# Substitutions in a nanobody against a bacterial host attachment protein

The starting design is a 119-residue nanobody (VHH), modelled against a patch of helices and adjoining loops on a bacterial host attachment protein.

The target, which may be one domain of that protein: MSRNVGLWIDHKKANIVFVMDKKVEQKLIKSNVEKQLGRFDGIRSTSPYESHLVPADDRQERDFQGHLDIYYDEVISCIHDAESILIFGPGEAKDQLRKRLEKDKLGGLVVNIETVDKMTDRQIAAKVQQYFKKI

The starting nanobody: QVQLVESGGGLVQAGGSLRLSCAASGSISDNSPAGWYRQAPGKQRELVATILASGLIVYADSVKGRFTISRDNAKNTVYLQMNSLKPEDTAVYYCRHQEYYGGGLTDYWGQGTQVTVSS

The predicted pose of the binder on its target:
Amino acid sequence: MSRNVGLWIDHKKANIVFVMDKKVEQKLIKSNVEKQLGRFDGIRSTSPYESHLVPADDRQERDFQGHLDIYYDEVISCIHDAESILIFGPGEAKDQLRKRLEKDKLGGLVVNIETVDKMTDRQIAAKVQQYFKKI
Amino acid sequence: QVQLVESGGGLVQAGGSLRLSCAASGSISDNSPAGWYRQAPGKQRELVATILASGLIVYADSVKGRFTISRDNAKNTVYLQMNSLKPEDTAVYYCRHQEYYGGGLTDYWGQGTQVTVSS
Repeated sequence: MSRNVGLWIDHKKANIVFVMDKKVEQKLIKSNVEKQLGRFDGIRSTSPYESHLVPADDRQERDFQGHLDIYYDEVISCIHDAESILIFGPGEAKDQLRKRLEKDKLGGLVVNIETVDKMTDRQIAAKVQQYFKKI
Repeated sequence: QVQLVESGGGLVQAGGSLRLSCAASGSISDNSPAGWYRQAPGKQRELVATILASGLIVYADSVKGRFTISRDNAKNTVYLQMNSLKPEDTAVYYCRHQEYYGGGLTDYWGQGTQVTVSS
């Protein structure tokens, strides 16, 4: 089981790069979070009887977190058996994923966490390959 | 030191069932990540099922709906119920535990138990 993993992650997608002895593989996991948030925009403009029942921010926050939990579980299902995990990305998703791995007693797999901006799939693959080639 | 002992393997007809057990001896923490892997002749060892500390369960696509992983922390034992067995499930099945010691994650592996499914 000598599989090292690195991933670029934000709240929209996770681009996972697997590094094995002689192979590199790449997998994209997309979150559904932004589709869900977009569908809530029209609800508050309907009838006066519906607009006063529940604050939309609280309901949207619970739905948002539930979708993020599903998304992170999907990512963890792909990386849980790695020898080492490198996490990088522009925002909070990388830290949230790390916290989820710690809850599963897998925090020791994380070798580094880095803040980076948007990257192409090629740049992500190159970064992960270069990181795990270091001595 | 932790030792893992698998049991419950054997020869079974296609469509049959087996239940594997993995008993851990020594100091192992409750809910340590645990799982089953298998290796068929001429193939690399592959994941079958994992149960994580949070209760998240991961199955290989080839066994979803047929195999069930569970654990009993009181007995330090992890189980794999294998139903609707197929000849392609023939392999040596290995138990794995991951334990956090001294700032590092340590893998423990059993010696394996043979499962043979005849057509």

Numbering runs sequentially along each chain and follows no antibody scheme. All structures and binding changes here are computed predictions, not measurements.

CDR2 supplies much of the interface. Its L52 lies against target H80, D104 and L106, A53 rests on target D104 and K105, and S54 hydrogen-bonds to that same D104. Further along, L56 covers target D73 and I76, while V58 meets target S77 and H80. The binder's T50 and framework L47 also gather around this histidine.

In CDR1, D30 makes a backbone hydrogen bond to target K105, and P33 sits against target K105 and L106. CDR3 places Y100 on target G108, and L105 on target L106 and L109.

## A53G/L105G

The takeaway for A53G/L105G is that predicted binding improves over the start. Without its methyl group, binder position 53 trades packing against target D104 and K105 for a backbone-to-backbone hydrogen bond with D104. Glycine plausibly lets the two main chains approach more closely.

In CDR3, L105G gives up contact with target L106 and L109, although binder Y100 now reaches L109. The effects of the two substitutions cannot be separated here. Both are carried forward as the current lead.

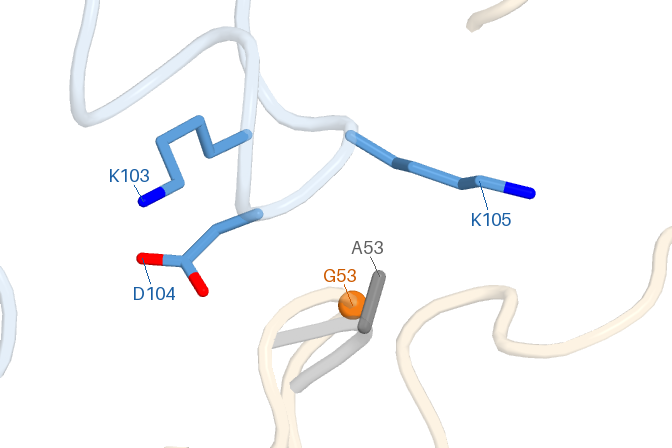
A53G beside target K103, D104 and K105, with the old side chain in gray, the new residue in orange and the target's residues in blue. Here and below, any dashes link polar atoms that lie close in one sampled model; a bond that most other predictions lack is treated as absent in the text.

## G53V/L56G

The G53V/L56G variant is predicted to bind far worse than the current lead and is dropped. It has no reliable placement on the target, so we can only reason from the old contacts. Valine puts a branched side chain where G53 meets the backbone of target D104, and glycine removes the leucine that covers target D73 and I76. Either could unseat CDR2.

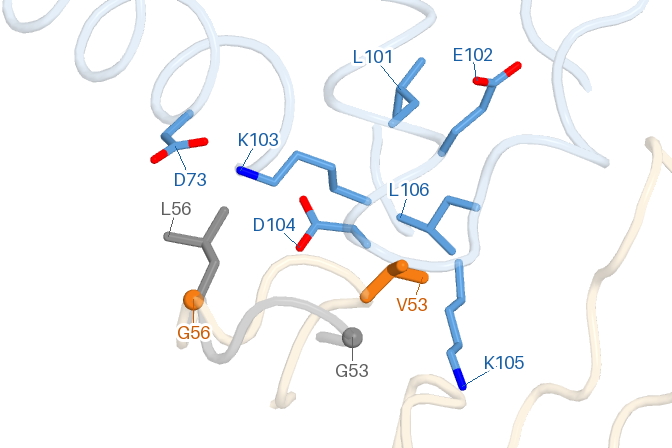
G53V/L56G laid onto the earlier design's pose, with target D73 and L101 through L106.

## V58I/Y101V

In the V58I/Y101V variant, the modelled bond with the target is about as strong as in the current lead. Isoleucine touches target S77 and H80 just as valine does, suggesting room for an extra carbon but little reward for it. Binder position 101 has no lasting contact as either residue. The lead is unchanged.

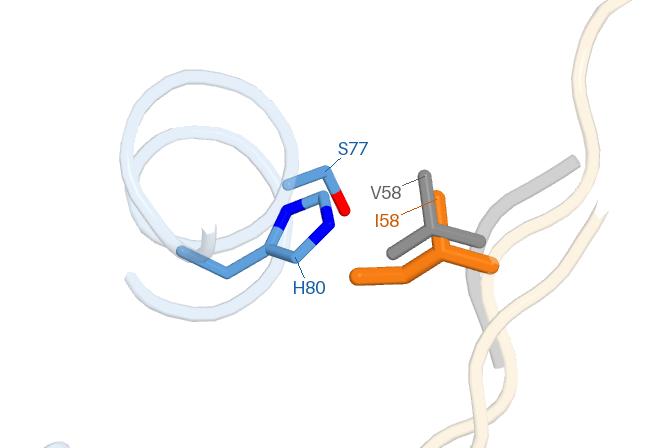
V58I with target S77 and H80.

## S32L/L56D

For S32L/L56D, predicted binding deteriorates sharply, and neither substitution is kept. In the lead, binder S32 only grazes target K105, whereas L56 lies on target D73 and I76. The variant's pose is too uncertain to read. An aspartate at 56 would bring negative charge near D73 and offer I76 little nonpolar surface, but S32L may share the blame.

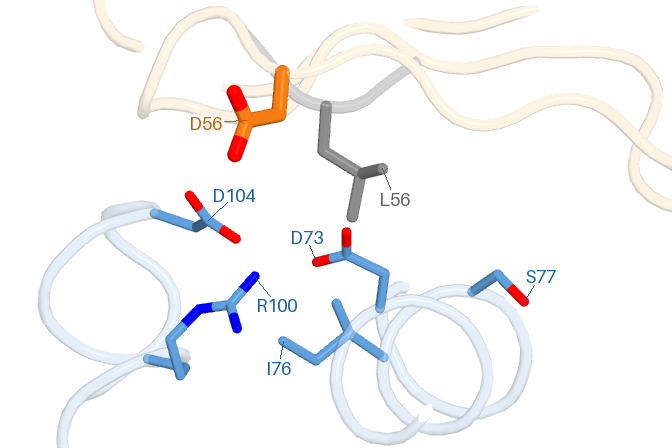
L56D with target D73, I76, S77, R100 and D104.

## D30R/L56I

The D30R/L56I variant is expected to bind far worse, so the current lead stands. Again no dependable pose emerges. Arginine at binder position 30 would set a positive charge near target K105, and isoleucine, branching closer to the backbone, may fit target D73 and I76 less well than leucine. Neither explanation is tested alone.

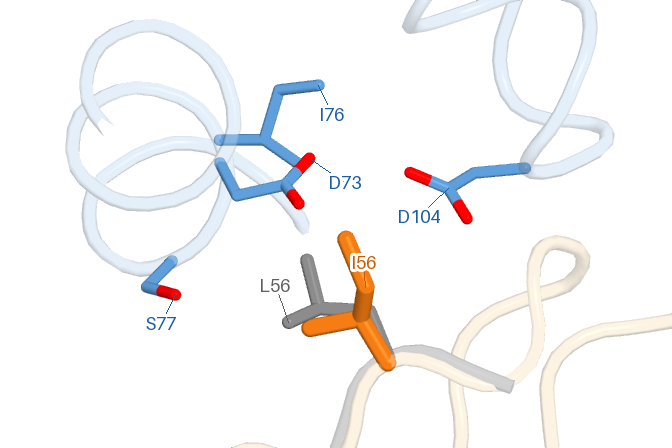
L56I laid onto the earlier design's pose, with target D73, I76, S77 and D104.

## Q98L/E99Q/G104K/D107S

In the Q98L/E99Q/G104K/D107S variant, the computed bond with the target is stronger than in the current lead. Binder Q98 merely brushes target H80 and L106, whereas L98 settles against target L109, a natural pairing of hydrophobic side chains. Binder Y100 leaves L109 and gains a hydrogen bond to the backbone of target K105.

The other three positions make no persistent contact before or after. Their substitutions do make CDR3 more positive and could alter its shape, so the leucine cannot take sole credit. All four enter the new lead.

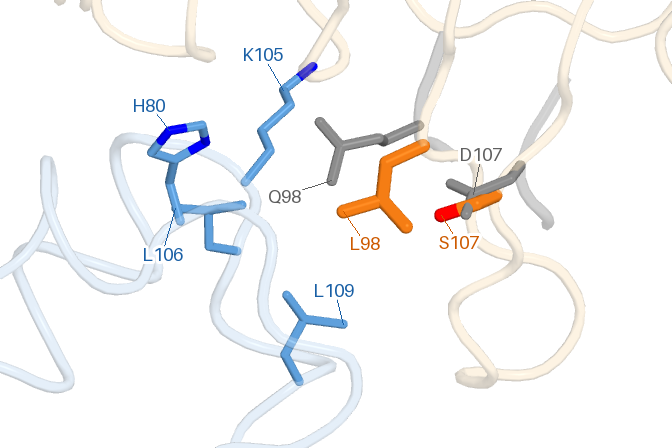
Q98L and D107S with target H80, K105, L106 and L109.

## D30E/L98R

With D30E/L98R, predicted binding holds roughly steady. Binder E30 preserves the backbone hydrogen bond to target K105. R98 still lies against target L109, presumably through its aliphatic stem, and adds hydrogen bonds to the backbone of target H80 and A82.

Binder R96 also gains a salt bridge with target D81, while Y100 loses its bond to target K105. That loss, and the cost of stripping water from charged groups, may cancel the gains. The current lead is retained.

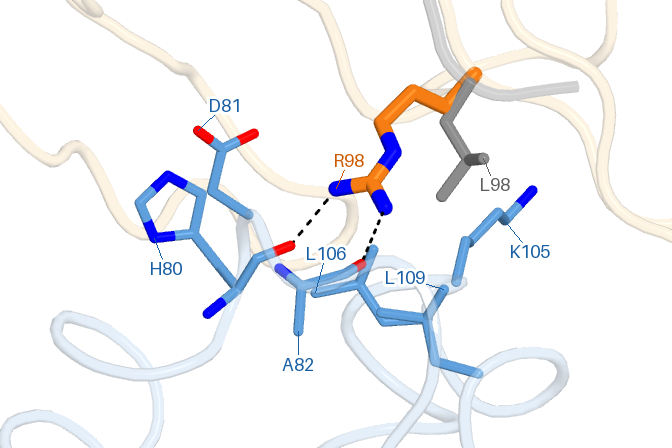
L98R with target H80, D81, A82, K105, L106 and L109.

## L98A/Y100W

The L98A/Y100W variant is modelled to bind worse and is set aside. Alanine at binder position 98 no longer reaches target L109. Tryptophan at 100 stays on target G108 but loses the tyrosine's packing against target K105 and its hydrogen bonding to the target backbone. The larger ring has no hydroxyl, which may explain the lost bonding, though both substitutions remove contacts.

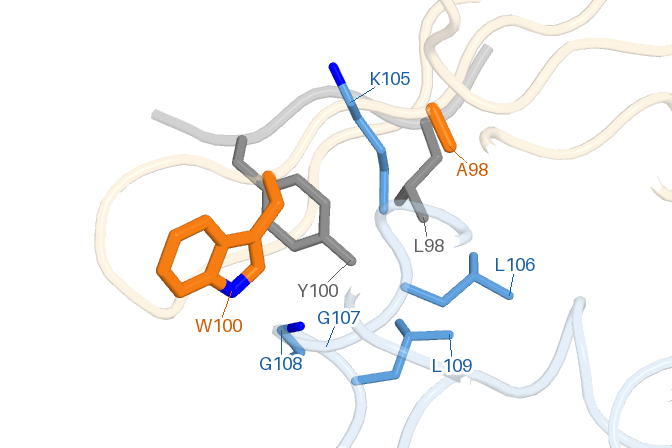
Y100W and L98A with target K105 through L109.

## G53A/R96Y

In the G53A/R96Y variant, the predicted bond is far weaker than in the current lead, which stays. Restoring alanine restores the packing against target D104 and K105, at the expense of the main-chain hydrogen bond to D104. Neighboring binder S54 also loses its main-chain bond to target K103, so even a methyl group seems to hold this turn away.

R96Y exchanges a glancing contact with target D81 for one with H80. It also removes a charge and may contribute.

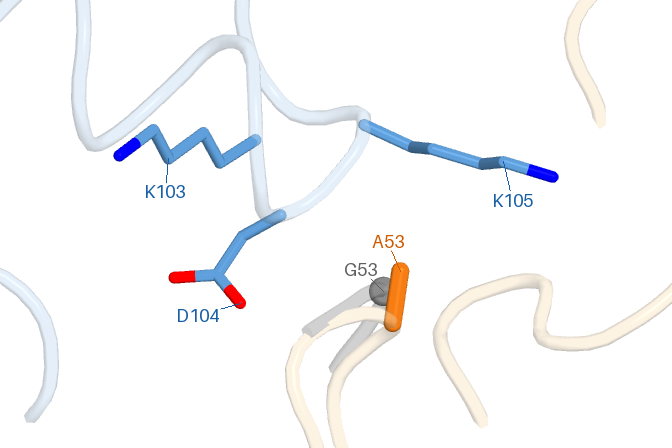
G53A with target K103, D104 and K105.

## D30E/Y101V

The takeaway for D30E/Y101V is that computed binding improves, and the pair joins the current lead. The contacts do not explain why: binder E30 makes the same backbone hydrogen bond to target K105, and position 101 still has no stable contact. Each substitution has appeared in an earlier, roughly neutral variant, so the benefit may depend on the surrounding sequence.

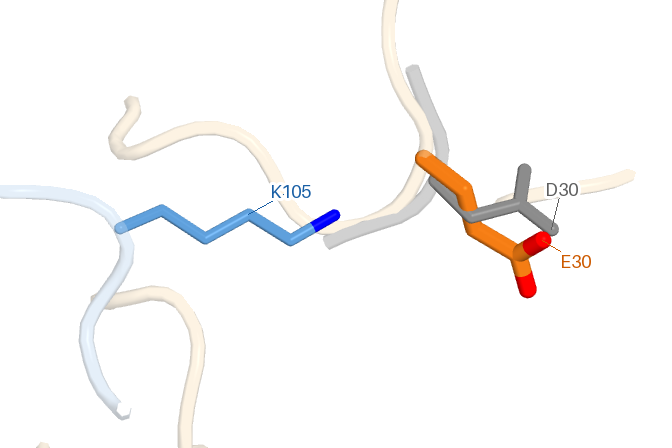
D30E with target K105.

## G53D/R96K

The G53D/R96K variant is predicted to bind far worse and is discarded. Binder D53 touches target K105 but loses the backbone bond with target D104, and it brings a carboxylate near that acidic residue. K96, like the arginine, only skims target D81.

The disturbance spreads. Binder Y37 loses a hydrogen bond to target D81, and L47 and L52 come off target H80, although T50 gains a hydrogen bond to it.

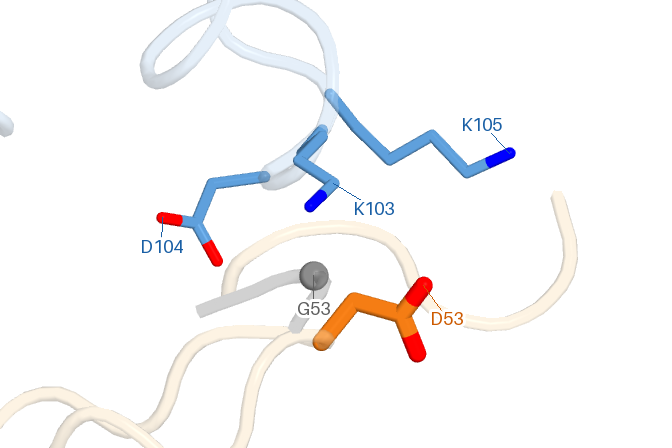
G53D with target K103, D104 and K105.

## N31L/T50V

In the N31L/T50V variant, the modelled bond is weaker, leaving the current lead in place. Valine is close to threonine in shape and remains against target H80. In CDR1, L31 loses the asparagine's faint contact with target K105, and E30 loses its backbone bond to that lysine. This suggests a shifted CDR1, though removing the hydroxyl beside H80 could matter too.

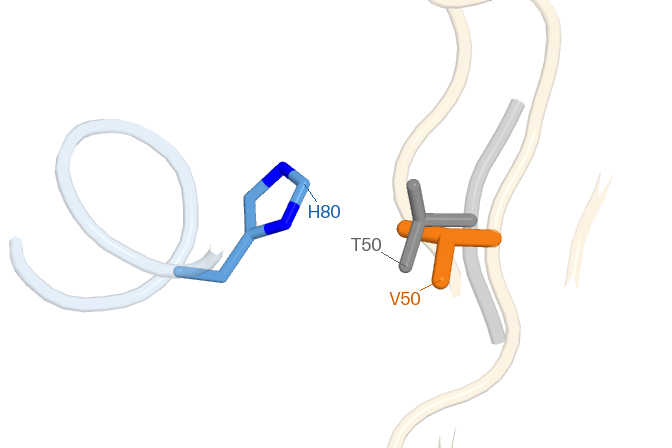
T50V with target H80.

## N31F/G53Y

For N31F/G53Y, expected binding deteriorates greatly, and the lead is unchanged. Binder Y53 lies against target D104 and K105 and has a backbone hydrogen bond to D104, but the pairing of the two main chains there is gone. F31 finds no steady partner.

Binder E30 loses its bond to target K105, P33 comes away from that lysine, and L52 leaves target L106. A new hydrogen bond from binder R96 to the backbone of target D81 evidently does not compensate.

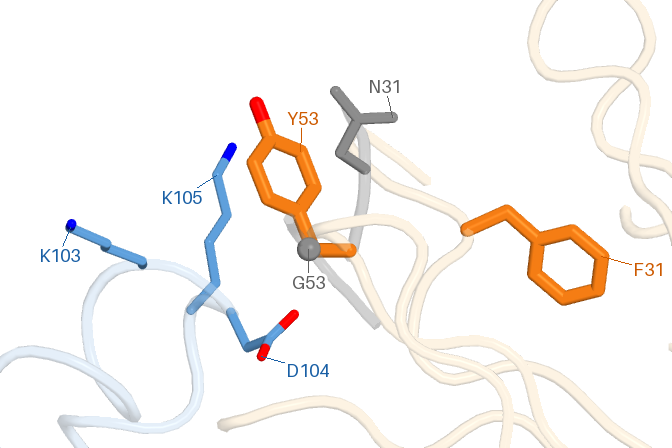
G53Y and N31F with target K103, D104 and K105.

## P33D/G53K

The P33D/G53K variant is computed to bind far worse and is not kept. With no trustworthy pose, its new contacts are unknown. Aspartate replaces a rigid, nonpolar ring that rests on target K105 and L106, while lysine adds a long side chain where the binder backbone meets target D104. Both could plausibly disrupt the fit.

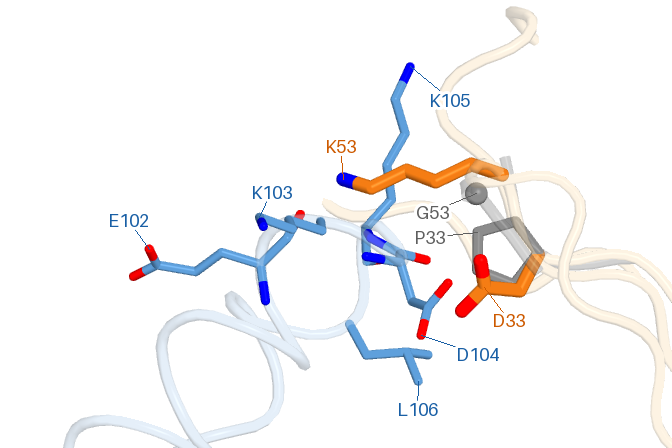
P33D/G53K laid onto the earlier design's pose, with target E102 through L106.

## L52Y/R96T/Y100I/G105F

In the L52Y/R96T/Y100I/G105F variant, the predicted bond is weaker than in the current lead, and the nanobody sits differently. Where L52 lies among target H80, D104 and L106, Y52 meets target V110, N112 and I113. Binder position 100 leaves target K105 and G108 for I135.

F105 reaches target V111 and I135, where glycine only grazes L109, and T96 loses the arginine's light touch on target D81. These contacts belong to another binding mode, so they say little about each substitution at the original site. None is carried forward.

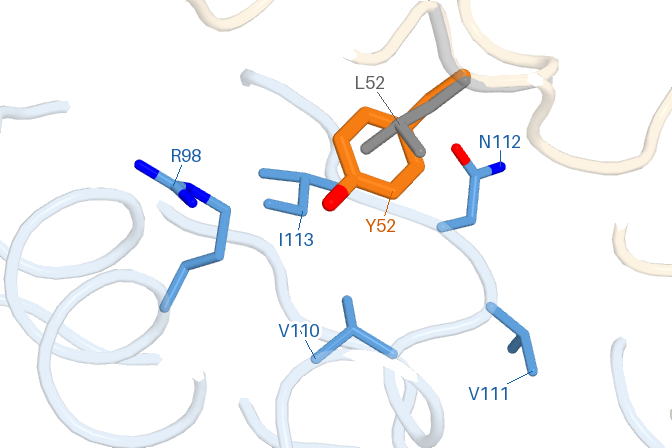
L52Y with the old binder laid onto the new pose, beside target R98 and V110 through I113.

## What this target wants from a binder

The best design overall is D30E/A53G/Q98L/E99Q/Y101V/G104K/L105G/D107S. It is predicted to bind far better than the start, with a confidently modelled interface.

Its sequence: QVQLVESGGGLVQAGGSLRLSCAASGSISENSPAGWYRQAPGKQRELVATILGSGLIVYADSVKGRFTISRDNAKNTVYLQMNSLKPEDTAVYYCRHLQYVGGKGTSYWGQGTQVTVSS

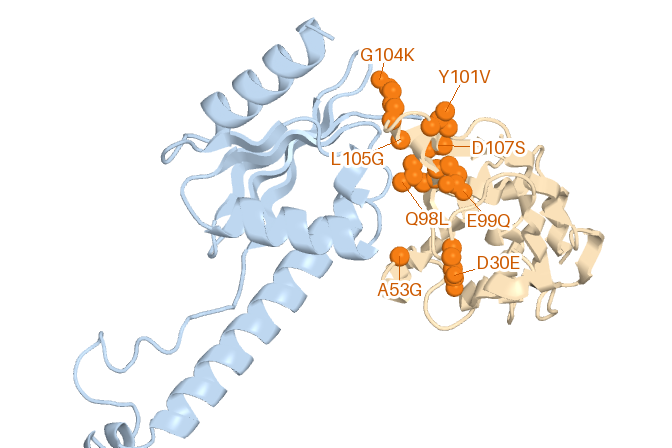
The whole final complex, with the target in pale blue, the binder in pale orange and side chains that differ from the start as orange spheres.

The predictions favor a CDR2 turn that pairs its backbone with target K103 and D104, using glycine at 53 and serine at 54. Around it they favor retaining nonpolar contacts: L52 on target H80, D104 and L106, P33 on target K105 and L106, and L56 on target D73 and I76. Valine or isoleucine appears to serve at 58, against target S77. Binder L47 and T50 flank target H80, and Y37 hydrogen-bonds to target D81.

In CDR3, the preferred arrangement has a side chain at 98 long enough to reach target L109, such as leucine, and a tyrosine at 100 that can both pack and bond to the target backbone. In CDR1, either acidic residue at 30 preserves the backbone bond to target K105.

The predictions argue most consistently against any side chain at binder position 53. They also disfavor replacing L56, placing bulky hydrophobic residues at 31, and shortening 98 while enlarging 100. Each warning comes from combined substitutions, so it is firmest where the same position fares badly with several different partners.